The target is the Hypervirulence associated protein TUDOR domain-containing protein from Candidatus Rokubacteria bacterium.

Target sequence, possibly a single domain: MAVRVVRLGDPNALDAPFRFKKGDRVAWKRWDGSPDIEFSGTIVSGICEYVPGGGAYRDRYVIERKDGFYFGADQLDLIKLE

Starting minibinder: GKASLDFIANFIISLMEYLYQIKKEKGLSEEDFDELMDAIISAAEEGASEEEIKEAVESIIKRIEESQ

All structures and binding effects here are predictions, so experiments might show something different.

Do the substitutions N10L, D38M and E45H make this a weaker binder? Yes, a far weaker one is predicted. The original residues hydrogen-bond to target Arg60 and form salt bridges with target Arg7 and Arg4, respectively. The variant cannot be placed reliably on the target, perhaps because those arginines lose their polar partners. The starting design remains the baseline, the best so far, on which the next variant is built.

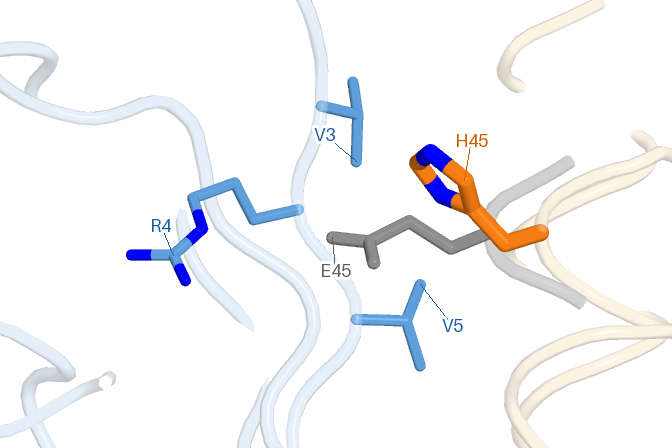
E45H is shown near target Val3, Arg4 and Val5, with the old side chain gray, the new one orange and the target's residues blue. These views use one predicted model apiece and draw its polar contacts as dashes; the text follows the consensus of the predictions, so the two can differ.

Would N10Y, E17L and Q21D strengthen the binder's grip? No, predicted binding stays roughly where it was. Binder Leu17 settles against target Val62, Tyr70, Phe71 and Gly72, but all three positions give up hydrogen bonds. Gains and losses may cancel, and the baseline stays.

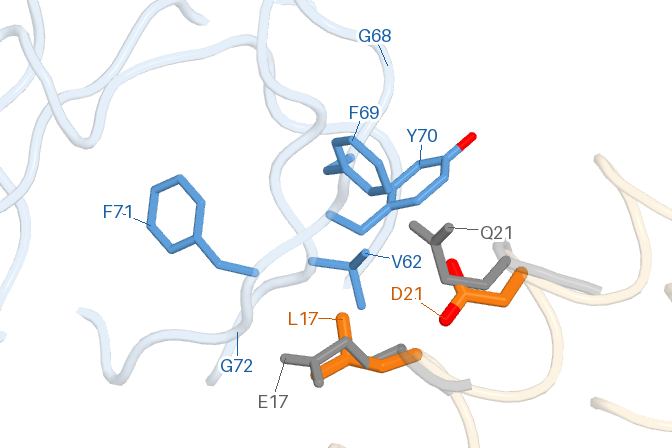
E17L and Q21D are shown with target Val62, Tyr70, Phe71 and Gly72.

Does combining N10Y, I13Q and E45M help, hurt or make no difference? It hurts predicted binding badly and is dropped. Binder Ile13, on the first helix, normally rests against target Arg60, Tyr61 and Val62. Polar glutamine may suit that spot poorly, though no trustworthy bound structure emerges to confirm it.

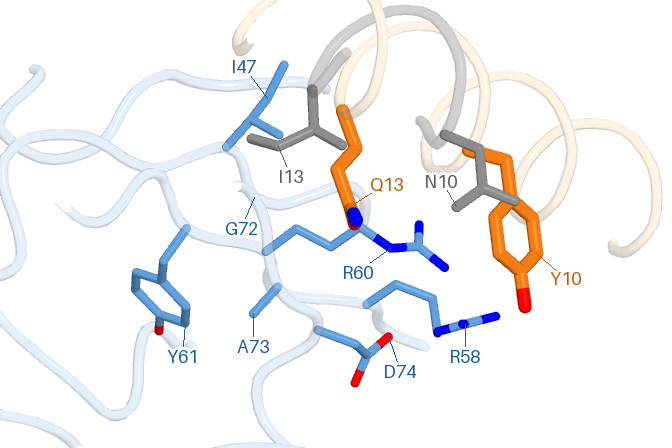
I13Q and N10Y appear near target Ile47, Arg58, Arg60 and Tyr61.

Are D6F, I13D and Q21F tolerated without loss of affinity? No, much of the predicted affinity is lost, so the baseline stands. The binder's placement is uncertain. Phenylalanine cannot replace binder Asp6's salt bridges to target Arg58 and Arg60, and burying a charge at binder position 13 is probably costly.

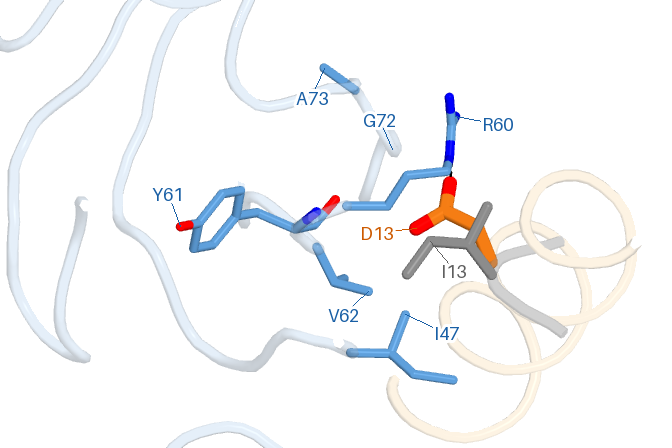
I13D is shown among target Ile47, Arg60, Tyr61 and Val62.

With N10D, E17I and Y20L, is binding tightened or loosened? Tightened, according to the prediction. Binder Asp10 turns a hydrogen bond with target Arg60 into a salt bridge. Binder Ile17 lies against target Val62, Tyr70 and Phe71, a hydrophobic patch that plausibly prefers it to glutamate. Binder Leu20 keeps only target Tyr70 of the tyrosine's partners, while nearby binder Lys24 gains a salt bridge to target Glu64. All three substitutions enter the baseline, and their effects cannot be separated.

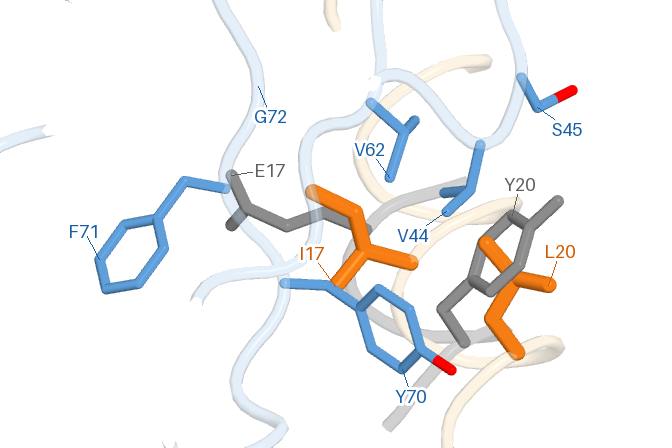
E17I and Y20L are shown with target Val44, Val62, Tyr70 and Phe71.

Might D6E and D10E make this a weaker binder? Not weaker, just about equivalent in the prediction, and neither is kept. Both longer acids lose their salt bridges to target Arg60, though binder Glu6 still pairs with target Arg58. Pairing with that first arginine therefore seems dispensable here.

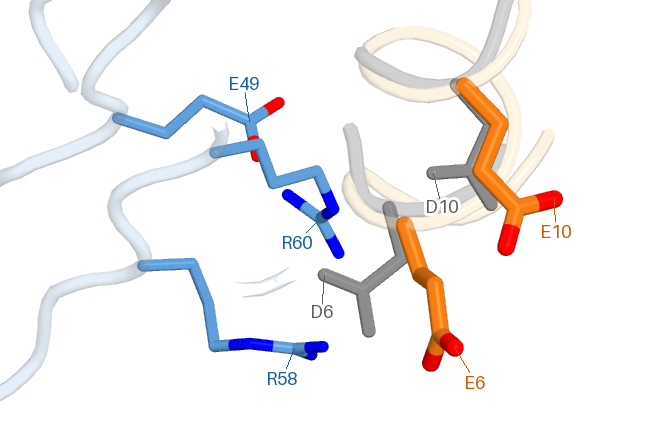
D6E and D10E appear beside target Glu49, Arg58 and Arg60.

Would D6E, I17A and K24R strengthen the hold on the target? No, they weaken the modelled grip and are set aside. Binder Arg24 preserves the lysine's interactions and adds a hydrogen bond to target Tyr70. However, binder position 6 loses its salt bridges and binder Ala17 no longer reaches target Phe71, which may outweigh that gain.

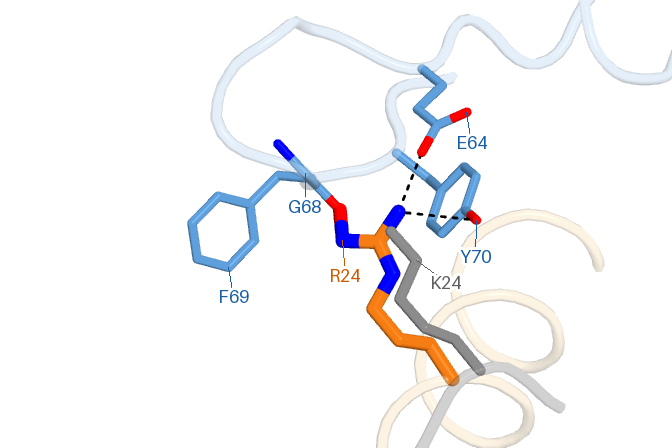
K24R is shown with target Glu64, Gly68 and Tyr70.

How do M37Q and V57I rate: helpful, harmful or neutral? Helpful to predicted binding, and both join the baseline. On the second helix, binder Gln37 leans on target Arg7 as methionine did, and its amide adds a hydrogen bond to target Ser45. Binder Glu30 also gains a salt bridge to target Lys22. Binder position 57, on the third helix, makes no lasting target contact before or after, but could contribute through the fold.

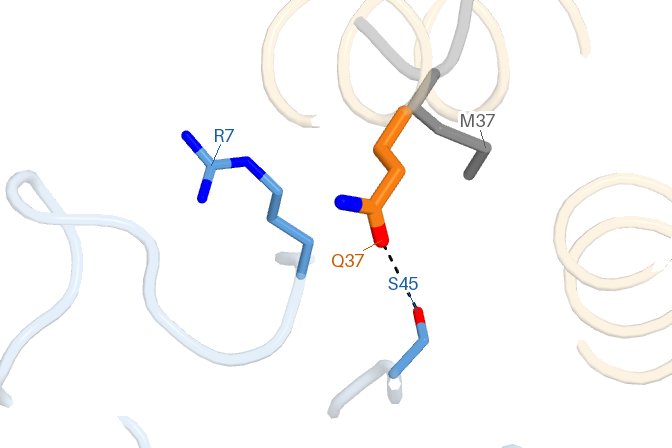
M37Q appears beside target Arg7 and Ser45.

Can the binder take L5R, I12M and K24L without losing affinity? No, computed affinity falls sharply, and the baseline holds. Binder Arg5 gains a salt bridge to target Glu49, and binder Met12 still meets target Ile47. Binder Leu24, however, loses the lysine's salt bridge to target Glu64, hydrogen bond to the target Gly68 backbone and contact with target Tyr70, making it the likeliest cause.

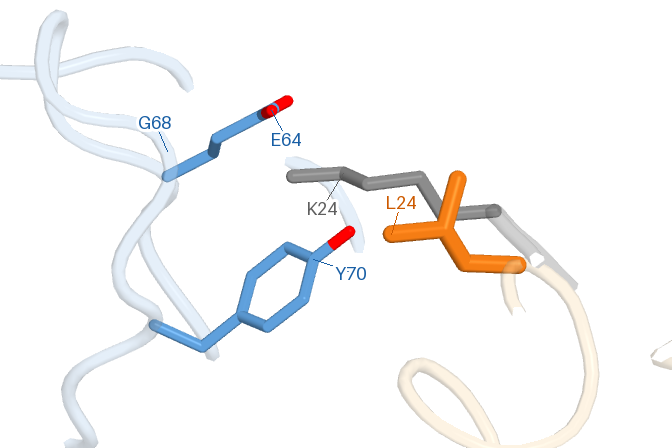
K24L is shown near target Glu64, Gly68 and Tyr70.

Do L5A, M16F and I17A tighten or loosen binding? They loosen it, by the look of the model, and are discarded. Binder position 5 only grazes target Glu49 either way, and binder Phe16 touches target Ile47 as methionine did. Binder Ala17 loses target Tyr70 and Phe71, suggesting that a methyl group covers too little of this patch.

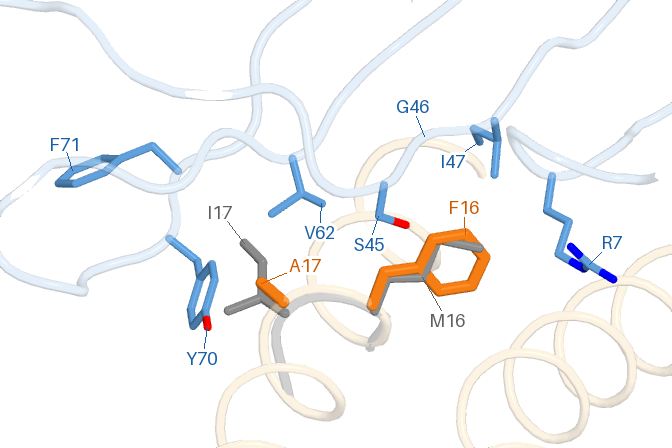
M16F and I17A appear with target Ile47, Val62, Tyr70 and Phe71.

Is the binder any weaker with D6S, I12F and E45K? Yes, it is predicted to be weaker, so nothing is carried forward. Binder Phe12 stays on target Ile47, and binder Lys45 hydrogen-bonds to the backbone of target Val5. Uncharged binder Ser6 forfeits the salt bridges to target Arg58 and Arg60, and a less acidic binder may suit this arginine-rich surface less well.

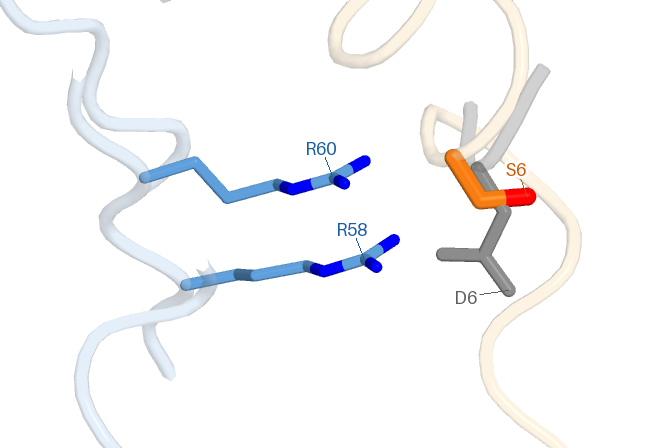
D6S is shown beside target Arg58 and Arg60.

Would D6E, I17A and L20M give a firmer grip? No, the predicted grip is far weaker, and the baseline is unchanged. Binder Glu6 merely brushes the arginines that aspartate paired with. Binder Met20 keeps target Tyr70 but loses target Val44 and Val62, while binder Ala17 retains isoleucine's partners with a smaller side chain. Some second-helix contacts vanish too, so the damage may be spread out.

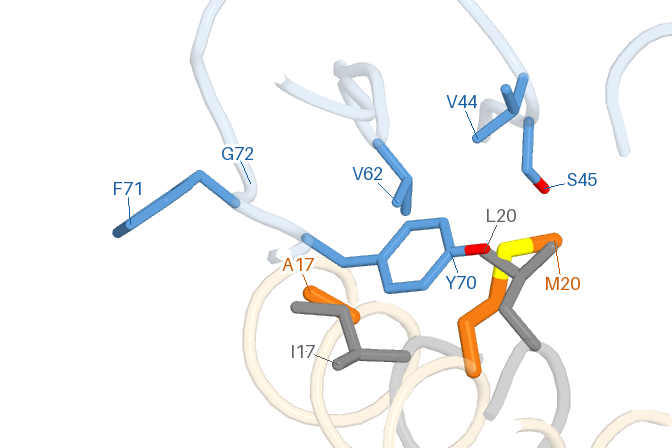
I17A and L20M are shown with target Val44, Val62, Tyr70 and Phe71.

Do L5F, L20I and E30M help, hurt or leave things level? They hurt modelled binding and are not adopted. Binder Phe5 gains packing against target Val3 and Glu49. Against that, binder Ile20, branched differently from leucine, misses target Val44, and binder Met30 cannot keep the salt bridge to target Lys22. Either loss could matter.

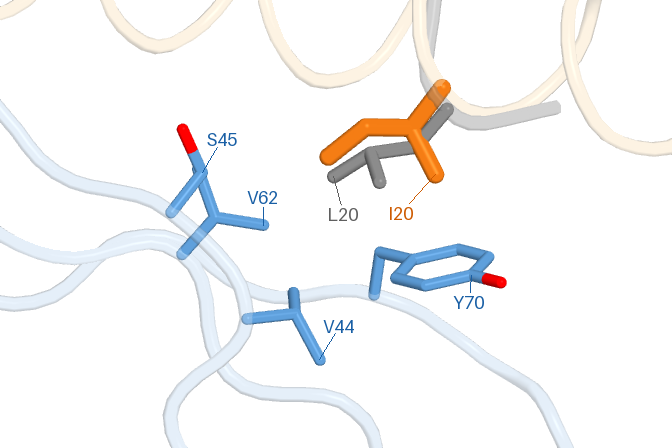
L20I appears among target Val44, Ser45, Val62 and Tyr70.

Are Q21S, K24S and I41Y tolerated with affinity intact? No, a large loss is predicted, and the baseline stays. Both short serines lose touch with the target, including its Tyr70 and Glu64. Binder Ile41 lay along target Val5, Val6 and Arg7, whereas tyrosine only skims the last of these, perhaps being too bulky to fit.

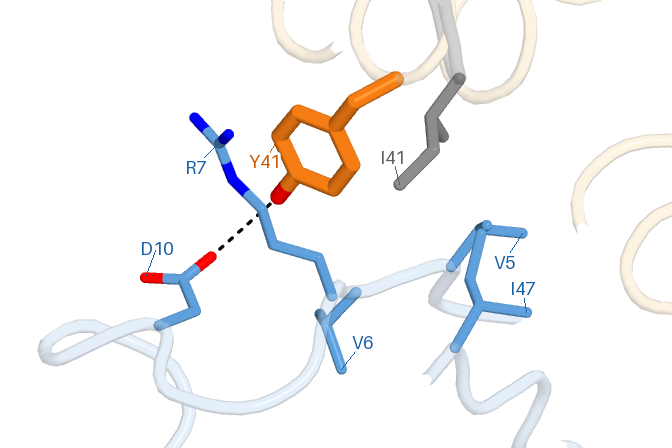
I41Y is shown near target Val5, Val6 and Arg7.

With A9I, I17K and E45K, is binding tighter or looser? Seemingly neither, in the prediction, so the baseline is retained. Binder Ile9 adds target Val5 and Ile47 to alanine's contact with target Arg60, while binder position 45 remains marginal. Binder Lys17 covers the same patch as isoleucine, suggesting that its long hydrocarbon stem can stand in for a hydrophobic residue.

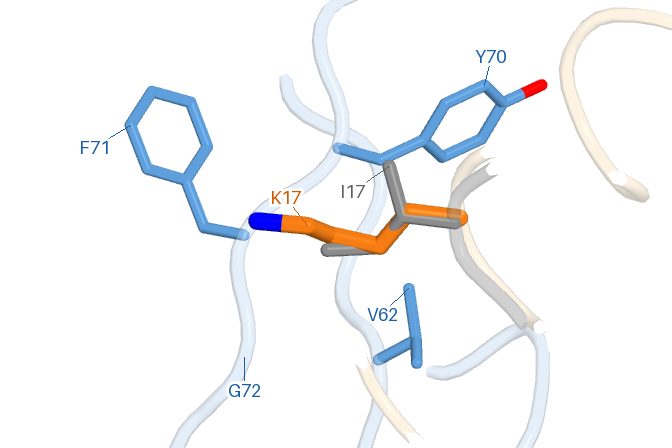
I17K appears with target Val62, Tyr70 and Phe71.

Could I17H, L20N and D38S make this a weaker binder? Yes, a much weaker one as modelled, and they are left out. No dependable bound arrangement is found. Plausibly, the more polar residues suit the patch around target Val62 and Tyr70 poorly, and serine cannot replace binder Asp38's salt bridge to target Arg7.

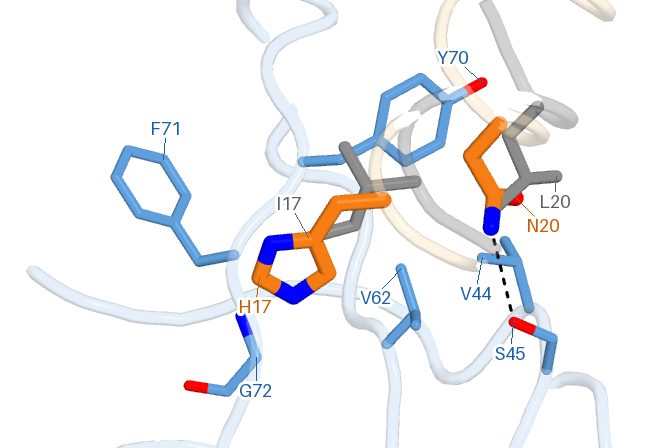
L20N and I17H are shown with target Val44, Val62, Tyr70 and Phe71.

Would I17A and S42A strengthen how the binder grips the target? No, they greatly weaken the predicted grip and are not kept. Binder Ala17 holds on to target Tyr70 but loses target Val62 and Phe71. Binder position 42 has no persistent target contact in either form, which points toward I17A, although the contacts do not fully explain so large a drop.

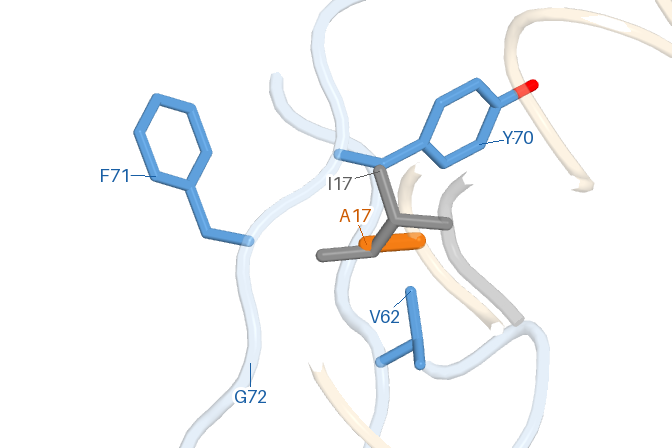
I17A appears beside target Val62, Tyr70 and Phe71.

The best design carries N10D, E17I, Y20L, M37Q and V57I, and is predicted to bind far better than the start, with a confidently modelled interface.

Final sequence: GKASLDFIADFIISLMIYLLQIKKEKGLSEEDFDELQDAIISAAEEGASEEEIKEAIESIIKRIEESQ

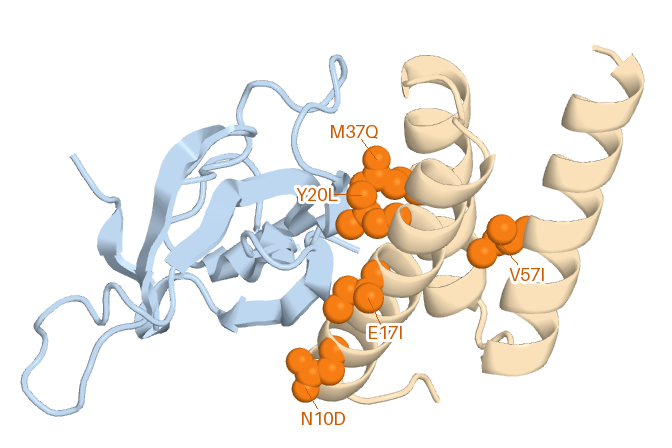
The whole final complex shows the target in pale blue and the binder in pale orange, with side chains that differ from the start as orange spheres.

Against this target, the predictions favor a hydrophobic stripe along the binder's first helix. Binder Ile12, Ile13 and Met16 gather on target Ile47, while binder Ile17 and Leu20 together cover target Val44, Val62, Tyr70 and Phe71. Binder position 17 appears to want a substantial aliphatic side chain, and leucine is the best-supported choice at position 20.

Around that stripe, they favor complementary charges: binder Asp6 with target Arg58 and Arg60, binder Lys24 with target Glu64, binder Glu30 with target Lys22, and binder Asp34 and Asp38 with target Arg7. The second helix also offers an amide, binder Gln37, to target Ser45, and a compact hydrophobic residue, binder Ile41, to the target strand from Val5 to Arg7.

The predictions disfavor variants with a polar residue at binder position 13, alanine at 17, tyrosine at 41, or no charge at 6, 24 or 38. Because every variant combines substitutions, each of these preferences is an inference, firmest where it recurs, as with I17A.